# Side-chain substitutions in a nanobody against a Corynebacterium thioesterase

Target thioesterase: MDEGRTHQAYVELRWSDFDRFGHMNNAQYVEIVQESRVQFSLDNFVARGLPMPMFVVRHLEADYRIPLVPGASKRVLVESMVVKVGRTSFTTRQEIKDDQGRTACVIDCVQVALDGKTLEPREITEEEARILTQGQR

Starting nanobody (VHH): DVQLVESGGGLVQAGGSLRLSCAASGFTFSNYSMYWGRQAPGKGREWVSGIGPIGGQTYYADSVKGRFTISRDNAKNTLYLQMNNLKPEDTALYYCARYSVRGTLKVYWGQGTQVTVSS

In silico complex, binder last:
């Protein structure tokens, strides 16, 4: 396991992800990174025997750099890293990459930890913070 | 159809080793993180380990970390779990799994392979 590694997920594309001009719909970039965030939690929490945390998006910024077009592979790579961990929130940077490794979209996402029973914001636990910061340090 | 077929279980003495395999078909194996879980008799299912689609990122439950090693061979569509220093509490039905995360989250898993660790 390499220090500073980002989380990597492939997300399969469907023809409905593209508009009639063959370009990825802007809203689909957001759905792609949502799928990758679920995969992040499965890998970093559930696969380690921990409960699935309730993290919800508070804020999202997307920077569309190049259009995605249908490729032979019918998938994109999403690389995600945690760039900041606060008391109740954390920020990820997610890069959607085409089959040549070019960054098509950068999405910065602020997520808030919720208590699963009350649905109110809660502090990120020490264990959660350790897991979230593994790829930064 | 997604099919996951586990093998390599059996009876082993405490301190021994086993290697589990999971043959996958019906999907593009290299696109998915893969997972091992286990269920002891009369107990709930617990997740044990996971591995990313390329194989560079691996994840373990604390109870098995340092003893179990997950790996995959994408050319053979096969997932592995090397289990060393086995303990009686590792006795369980072991199954491999894949999640589907688009839409409703769901799990595809195999029938499992029994591991029994005697003292």
């Amino acid at each position: 396991m390499d220090e500073g590694r980002t989380h990597q997920a492939y997300v399969e594309l469907r023809w409905s992800d593209f508009d009639r001009f063959g370009h990825m719909n802007n809203a689909q970039y957001v759905e792609i990174v949502q799928e990758s965030r679920v995969q992040f939690s499965l890998d970093n929490f559930v696969a380690r025997g921990l409960p699935m945390p309730m993290f919800v998006v508070r804020h999202l910024e997307a920077d569309y750099r190049i259009p995605l077009v249908p490729g032979a592979s019918k998938r994109v790579l999403v690389e995600s890293m945690v760039v900041k961990v606060g008391r109740t929130s954390f920020t990820t940077r997610q890069e959607i990459k085409d089959d040549q490794g070019r960054t098509a979209c950068v999405i910065d996402c602020v997520q808030v930890a919720l208590d699963g029973k009350t649905l109110e914001p809660r502090e990120i636990t020490e264990e959660e913070a350790r897991i979230l910061t593994q790829g930064q340090r | 159809d997604v099919q996951l077929v586990e093998s390599g279980g059996g009876l082993v003495q405490a301190g021994g080793s086993l290697r589990l395999s999971c043959a996958a078909s019906g999907f593009t194996f290299s696109n998915y993180s893969m997972y091992w879980g286990r269920q002891a008799p009369g107990k709930g299912r617990e997740w044990v380990s996971g591995i990313g689609p390329i194989g560079g990122q691996t994840y373990y439950a604390d109870s098995v970390k340092g003893r179990f090693t997950i790996s995959r061979d994408n050319a053979k569509n096969t997932l592995y779990l090397q289990m060393n220093n086995l303990k009686p509490e590792d006795t369980a039905l072991y199954y491999c799994a894949r999640y589907s995360v688009r839409g409703t989250l769901k799990v595809y898993w195999g029938q499992g392979t029994q591991v029994t660790v005697s003292s």

All structures and binding effects described here were computed, not measured. Numbering is sequential along each chain and follows no antibody scheme.

The site combined a target strand bearing Y10 and E12 with a helical face running from E35 to R48, where acidic side chains lay beside the hydrophobic V38 and L42. The nanobody's CDR1 and CDR2 reached both strand and helix, and its framework W47 rested on target V46. CDR3 lay against the helix and extended toward target R14.

Mutant 1. N31Q+Y59N changed two contact residues. Binder N31 had hydrogen-bonded to target E12 and R75, and Y59 had lain against target D43, N44 and A47. For this mutant, predicted association was strongly disfavored relative to the starting design. No reliable binding mode emerged. A longer amide may have misplaced the hydrogen bonds, or asparagine may have covered too little of the helix.

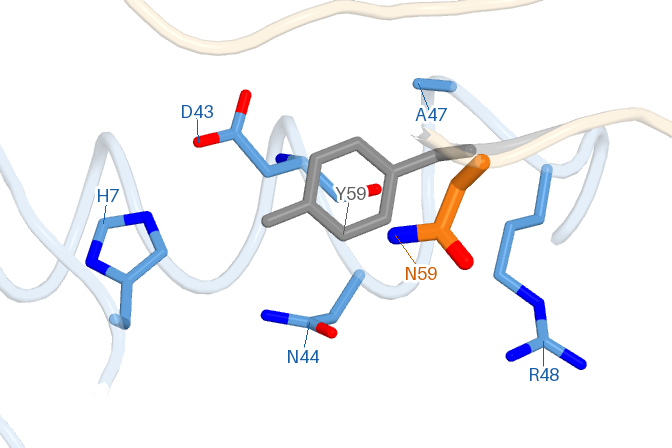
Y59N near target D43, N44 and A47, overlaid on the earlier pose, with the old side chain gray, the new one orange and target residues blue. Dashes in these pictures mark polar contacts in a single prediction; the text counts only contacts that most of the models share.

Mutant 2. T58V+Y59F removed two hydroxyls from CDR2, where T58 had no persistent target contact and Y59 leaned on the helix. The pair greatly weakened predicted binding, and the nanobody could not be placed with confidence. Keeping the ring at 59 was not enough here, although the valine could equally have been responsible.

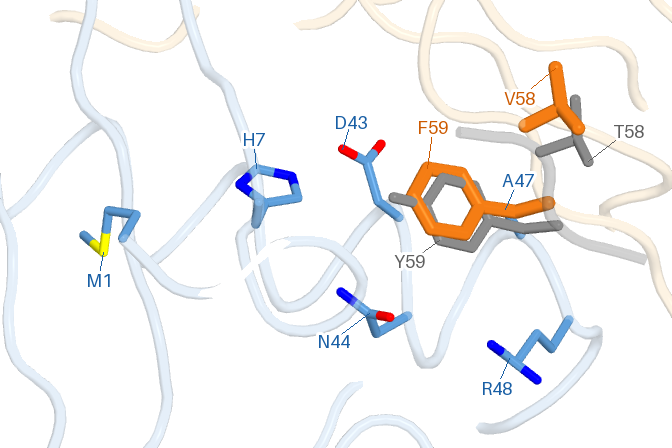
T58V+Y59F with target H7, D43, N44, A47 and R48.

Mutant 3. S30N+Y35M altered CDR1, where S30 had grazed target Y10 and R75, while Y35 had hydrogen-bonded to target D43 and packed against L42 and A47. Versus the starting design, this was predicted to be a much weaker binder. It had no well-defined pose. Methionine cannot donate a hydrogen bond to a carboxylate, which plausibly contributed.

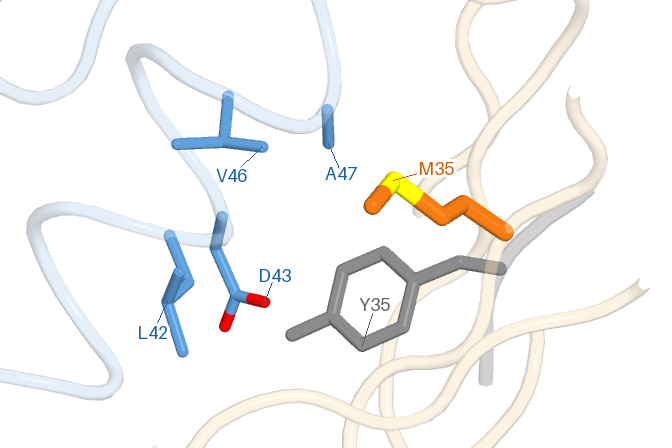
Y35M beside target L42, D43, V46 and A47.

Mutant 4. V101I added one carbon to a CDR3 residue that had rested on target E35 and V38. With it introduced, computed affinity rose, and this became the working design. Isoleucine kept both contacts and also reached target Q39 and L42. Elsewhere, binder W47 gained packing on target A47, and R102 lost its packing on target E35. The longer branch probably filled space along the helix while preserving valine's β-branched shape.

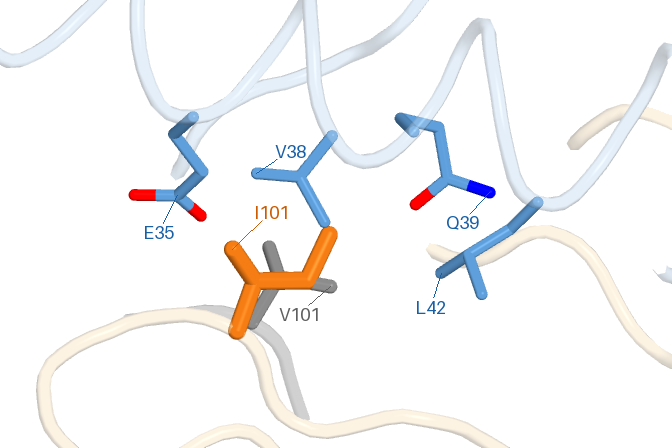
V101I with target E35, V38, Q39 and L42.

Mutant 5. Y32W+Y59T replaced two tyrosines. Binder Y32 had packed against and hydrogen-bonded to target E12, and Y59 by now lay on target D43, N44 and R48. The combination was highly unfavorable for predicted binding, with no convincing complex. Tryptophan lacks the phenolic hydroxyl and threonine lacks the ring's reach, so either could have been at fault.

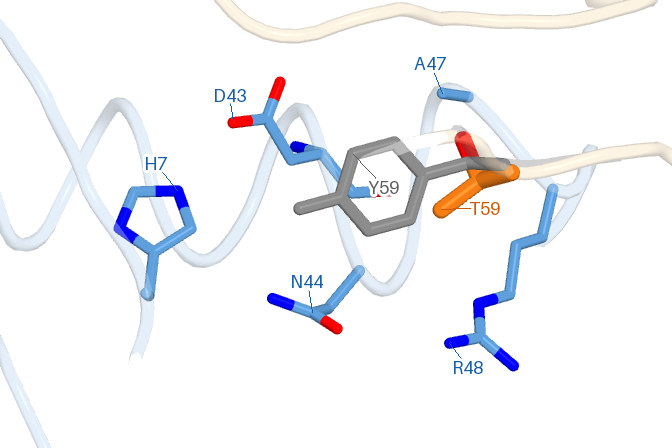
Y59T overlaid on the earlier pose, near target D43, N44, A47 and R48.

Mutant 6. Y35F+L105V trimmed two side chains. Binder Y35 now hydrogen-bonded to both target Q39 and D43, while L105 in CDR3 only brushed target V38, L42 and M52. Modelled association was heavily disfavored relative to the working design, and the pose was uncertain. The missing hydroxyl was the natural suspect, as with Y35M, but neither substitution was tested alone.

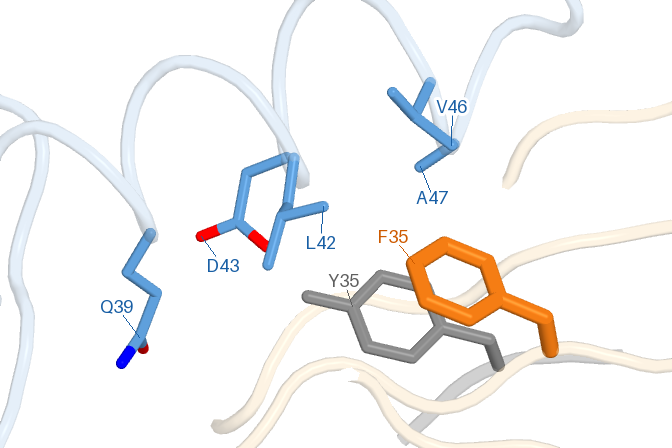
Y35F among target Q39, L42, D43 and A47.

Mutant 7. F29L+I54F changed F29 in CDR1, which had no lasting target contact, and I54 in CDR2, which had packed against target Y10. Together they sharply weakened computed binding, leaving no trustworthy pose. A rigid ring may have fitted poorly at 54, or losing F29, which typically anchors CDR1, may have unsettled that loop.

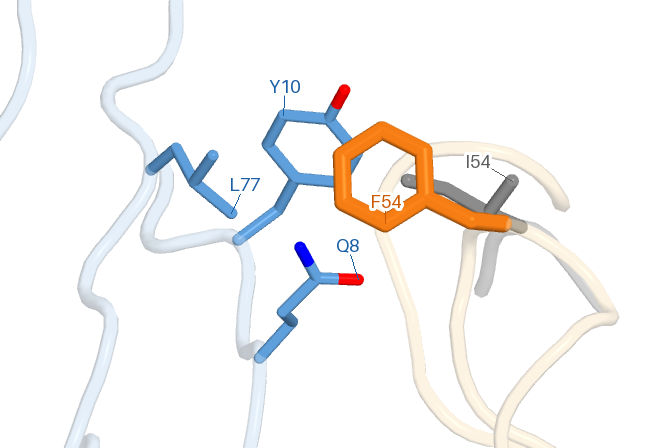
I54F beside target Q8, Y10 and L77.

Mutant 8. G56N+T104E changed a CDR2 and a CDR3 position, neither in steady contact with the target. Versus the working design, this was predicted to be a much stronger binder, and both substitutions were carried forward. N56 hydrogen-bonded to target Q8, and binder I54 gained packing on the same residue, suggesting a firmer hold on the strand. E104 found no regular partner, so the contacts did not explain any contribution it made.

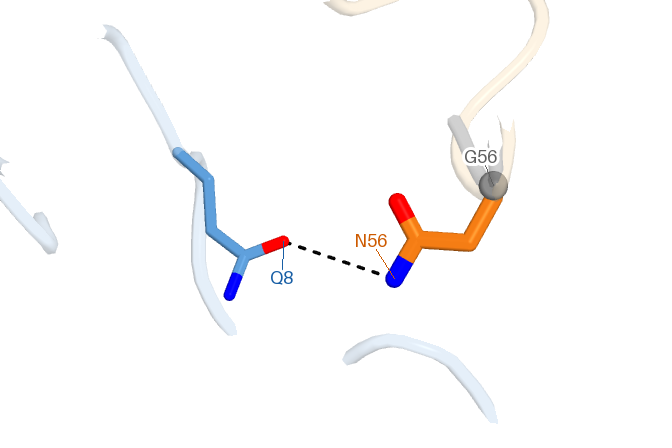
G56N with target Q8.

Mutant 9. G50V+R102H changed a CDR2 glycine that had just reached target A47, and a CDR3 arginine. Binder R102 had formed a salt bridge with target E35 and a hydrogen bond to the E12 backbone, while lying against the like-charged R14. With the pair introduced, predicted affinity fell steeply. The nanobody adopted a different pose, with V50 grazing target V56, L114 and L119, and H102 holding nothing consistently. Histidine, short and mostly neutral, probably could not replace the salt bridge, and valine may have crowded the original interface.

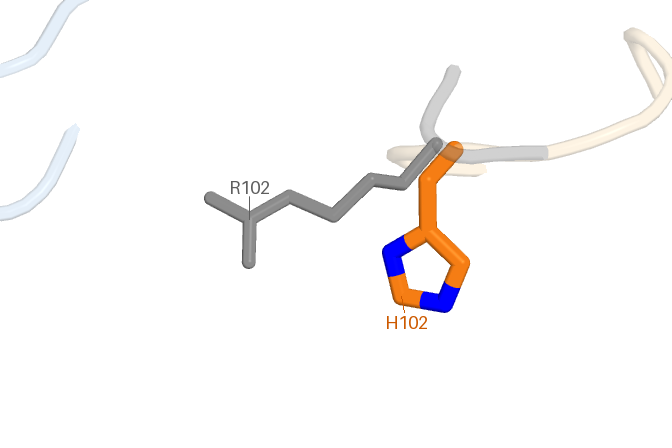
R102H with the previous binder overlaid on the mutant's pose and no target residue near enough to draw.

Mutant 10. S33Q+I101H replaced S33 in CDR1, which had hydrogen-bonded to target Q39 and D43, and the isoleucine spanning target E35, V38, Q39 and L42. This was very unfavorable for modelled binding. The pose shifted, leaving Q33 packed against target D43 without hydrogen bonds and H101 against Q39 alone. Binder Y32 also lost its hold on target E12. A polar ring probably suited the helix poorly, and glutamine may have been too long.

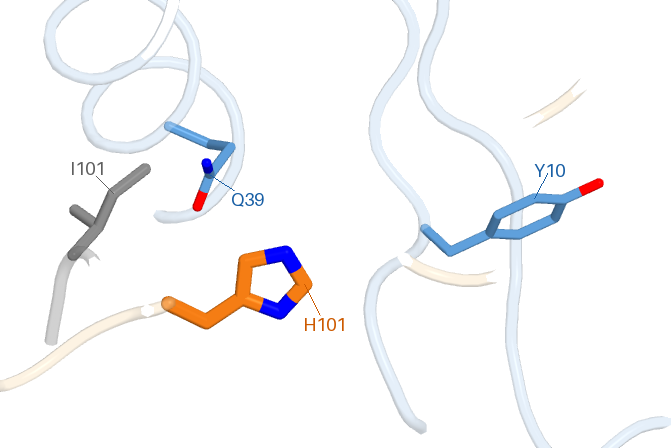
I101H near target Y10 and Q39, with the previous binder overlaid on the mutant's pose.

Mutant 11. G50Y+I101Y put tyrosines in place of the glycine beside target A47 and the isoleucine on the helix. Predicted association was strongly disfavored relative to the working design, and no dependable pose was found. One or both rings may have exceeded the available space.

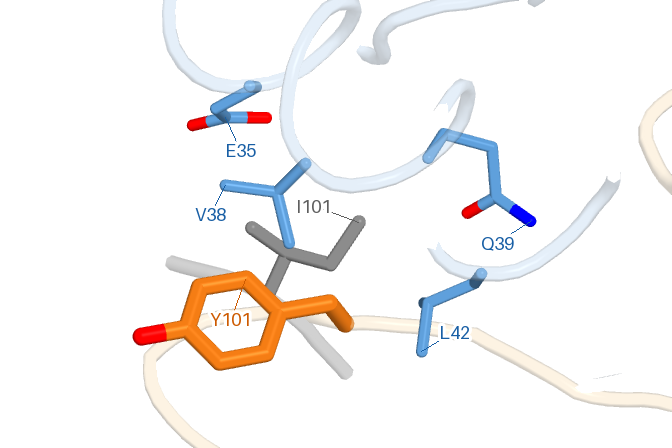
I101Y with target E35, V38, Q39 and L42.

Mutant 12. L105I moved the branch point of a side chain that had skimmed target V38, L42 and M52. It had essentially no effect on predicted binding and was not kept. I105 did pack against target V38, but exchanging similar hydrophobes at this peripheral position apparently mattered little.

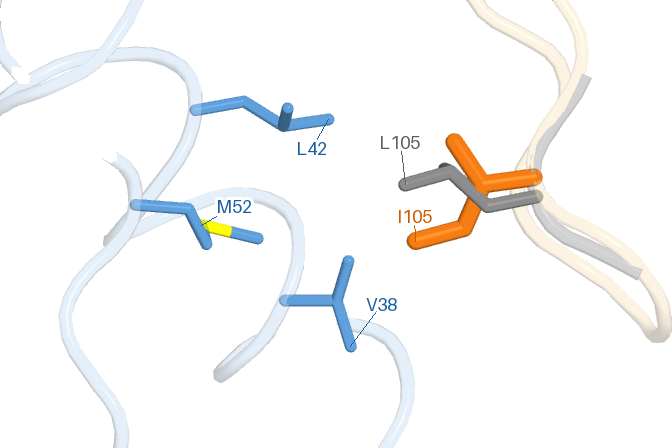
L105I beside target V38, L42 and M52.

Mutant 13. S30G+Y59A cut back S30, lightly touching target Y10 and R75, and Y59, lying on target D43, N44 and R48. Versus the working design, this was computed to be a far weaker binder. G30 kept its glancing contacts, but A59 only grazed target R48. The pose shifted, and binder Y32 lost target E12. Removal of the tyrosine's broad surface was the likelier cause.

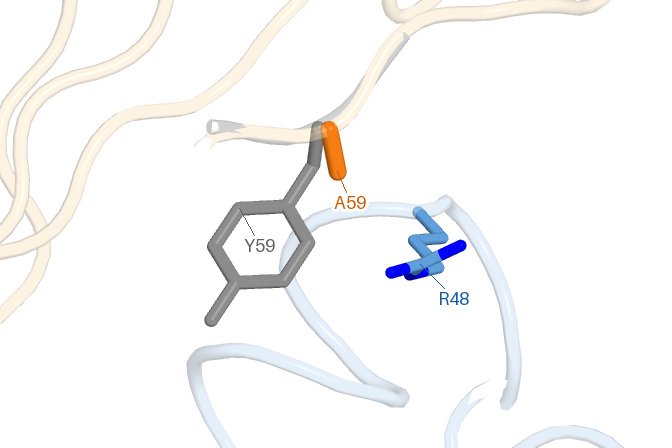
Y59A near target R48, with the previous binder overlaid on the mutant's pose.

Mutant 14. I54M+Y99W changed I54, which had rested on target Q8 and Y10, and Y99 in CDR3, which had rested on target L42. With both introduced, predicted affinity rose, and they joined the working design. M54 additionally reached target L77, and W99 stayed on L42. The gain came despite binder S33 losing its hydrogen bonds to target Q39 and D43, and Y35 its packing on L42. Flexible methionine may have fitted where phenylalanine could not, or the larger indole may have covered L42 better.

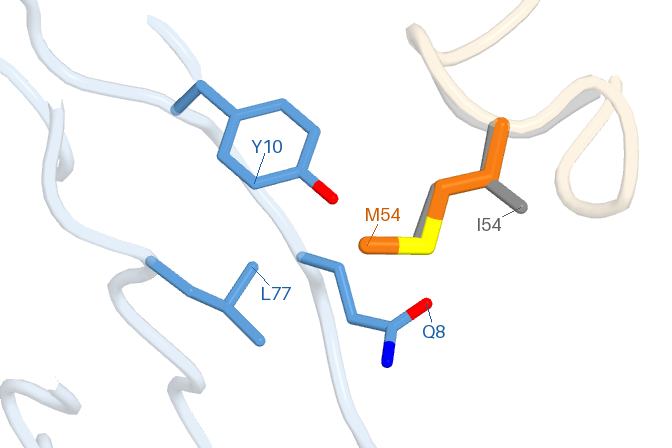
I54M with target Q8, Y10 and L77.

Mutant 15. Y32H+S33R altered the tyrosine bonded to target E12 and the serine that now only brushed target Q39 and D43. The pair was strongly unfavorable for predicted binding and gave no credible pose. Despite the nearby acids, arginine may have been too bulky, and histidine may have fallen short of target E12.

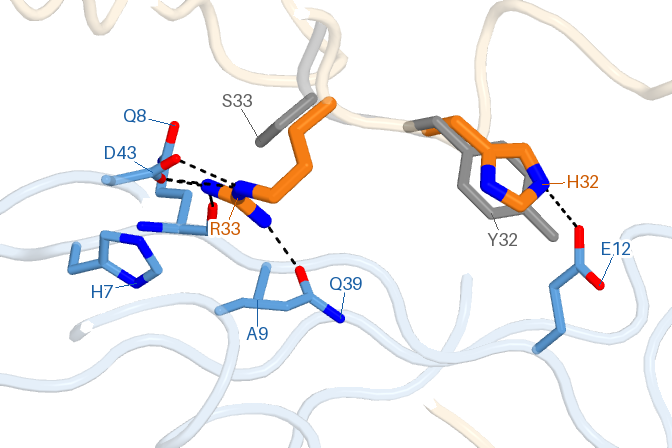
Y32H+S33R near target Q8, E12, Q39 and D43.

The best design carried I54M+G56N+Y99W+V101I+T104E. It had a confidently modelled interface and was predicted to bind far better than the starting nanobody.

Final nanobody: DVQLVESGGGLVQAGGSLRLSCAASGFTFSNYSMYWGRQAPGKGREWVSGIGPMGNQTYYADSVKGRFTISRDNAKNTLYLQMNNLKPEDTALYYCARWSIRGELKVYWGQGTQVTVSS

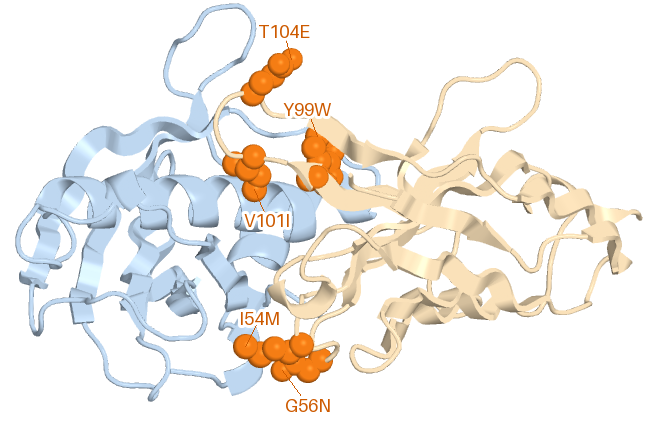
The final complex, with the target pale blue, the nanobody pale orange and the substituted side chains as orange spheres.

Along the target helix, the predictions favored isoleucine at binder position 101, against target V38 and L42, the only gain traced to a single substitution. They also favored designs with an aromatic residue at 99 on target L42, Y35 bonded to target Q39 and D43, Y59 across target D43, N44 and R48, and R102 paired with target E35. Along the strand, they favored binder N31 and Y32 on target E12, a flexible hydrophobe at 54 reaching target Y10 and L77, and an amide at 56 for target Q8.

The predictions argued against replacing binder tyrosines 32, 35 and 59 or arginine 102, enlarging S33 or G50, and placing rings at 54 or 101. Each of those warnings came from paired substitutions, so the blame at any one position remained an inference.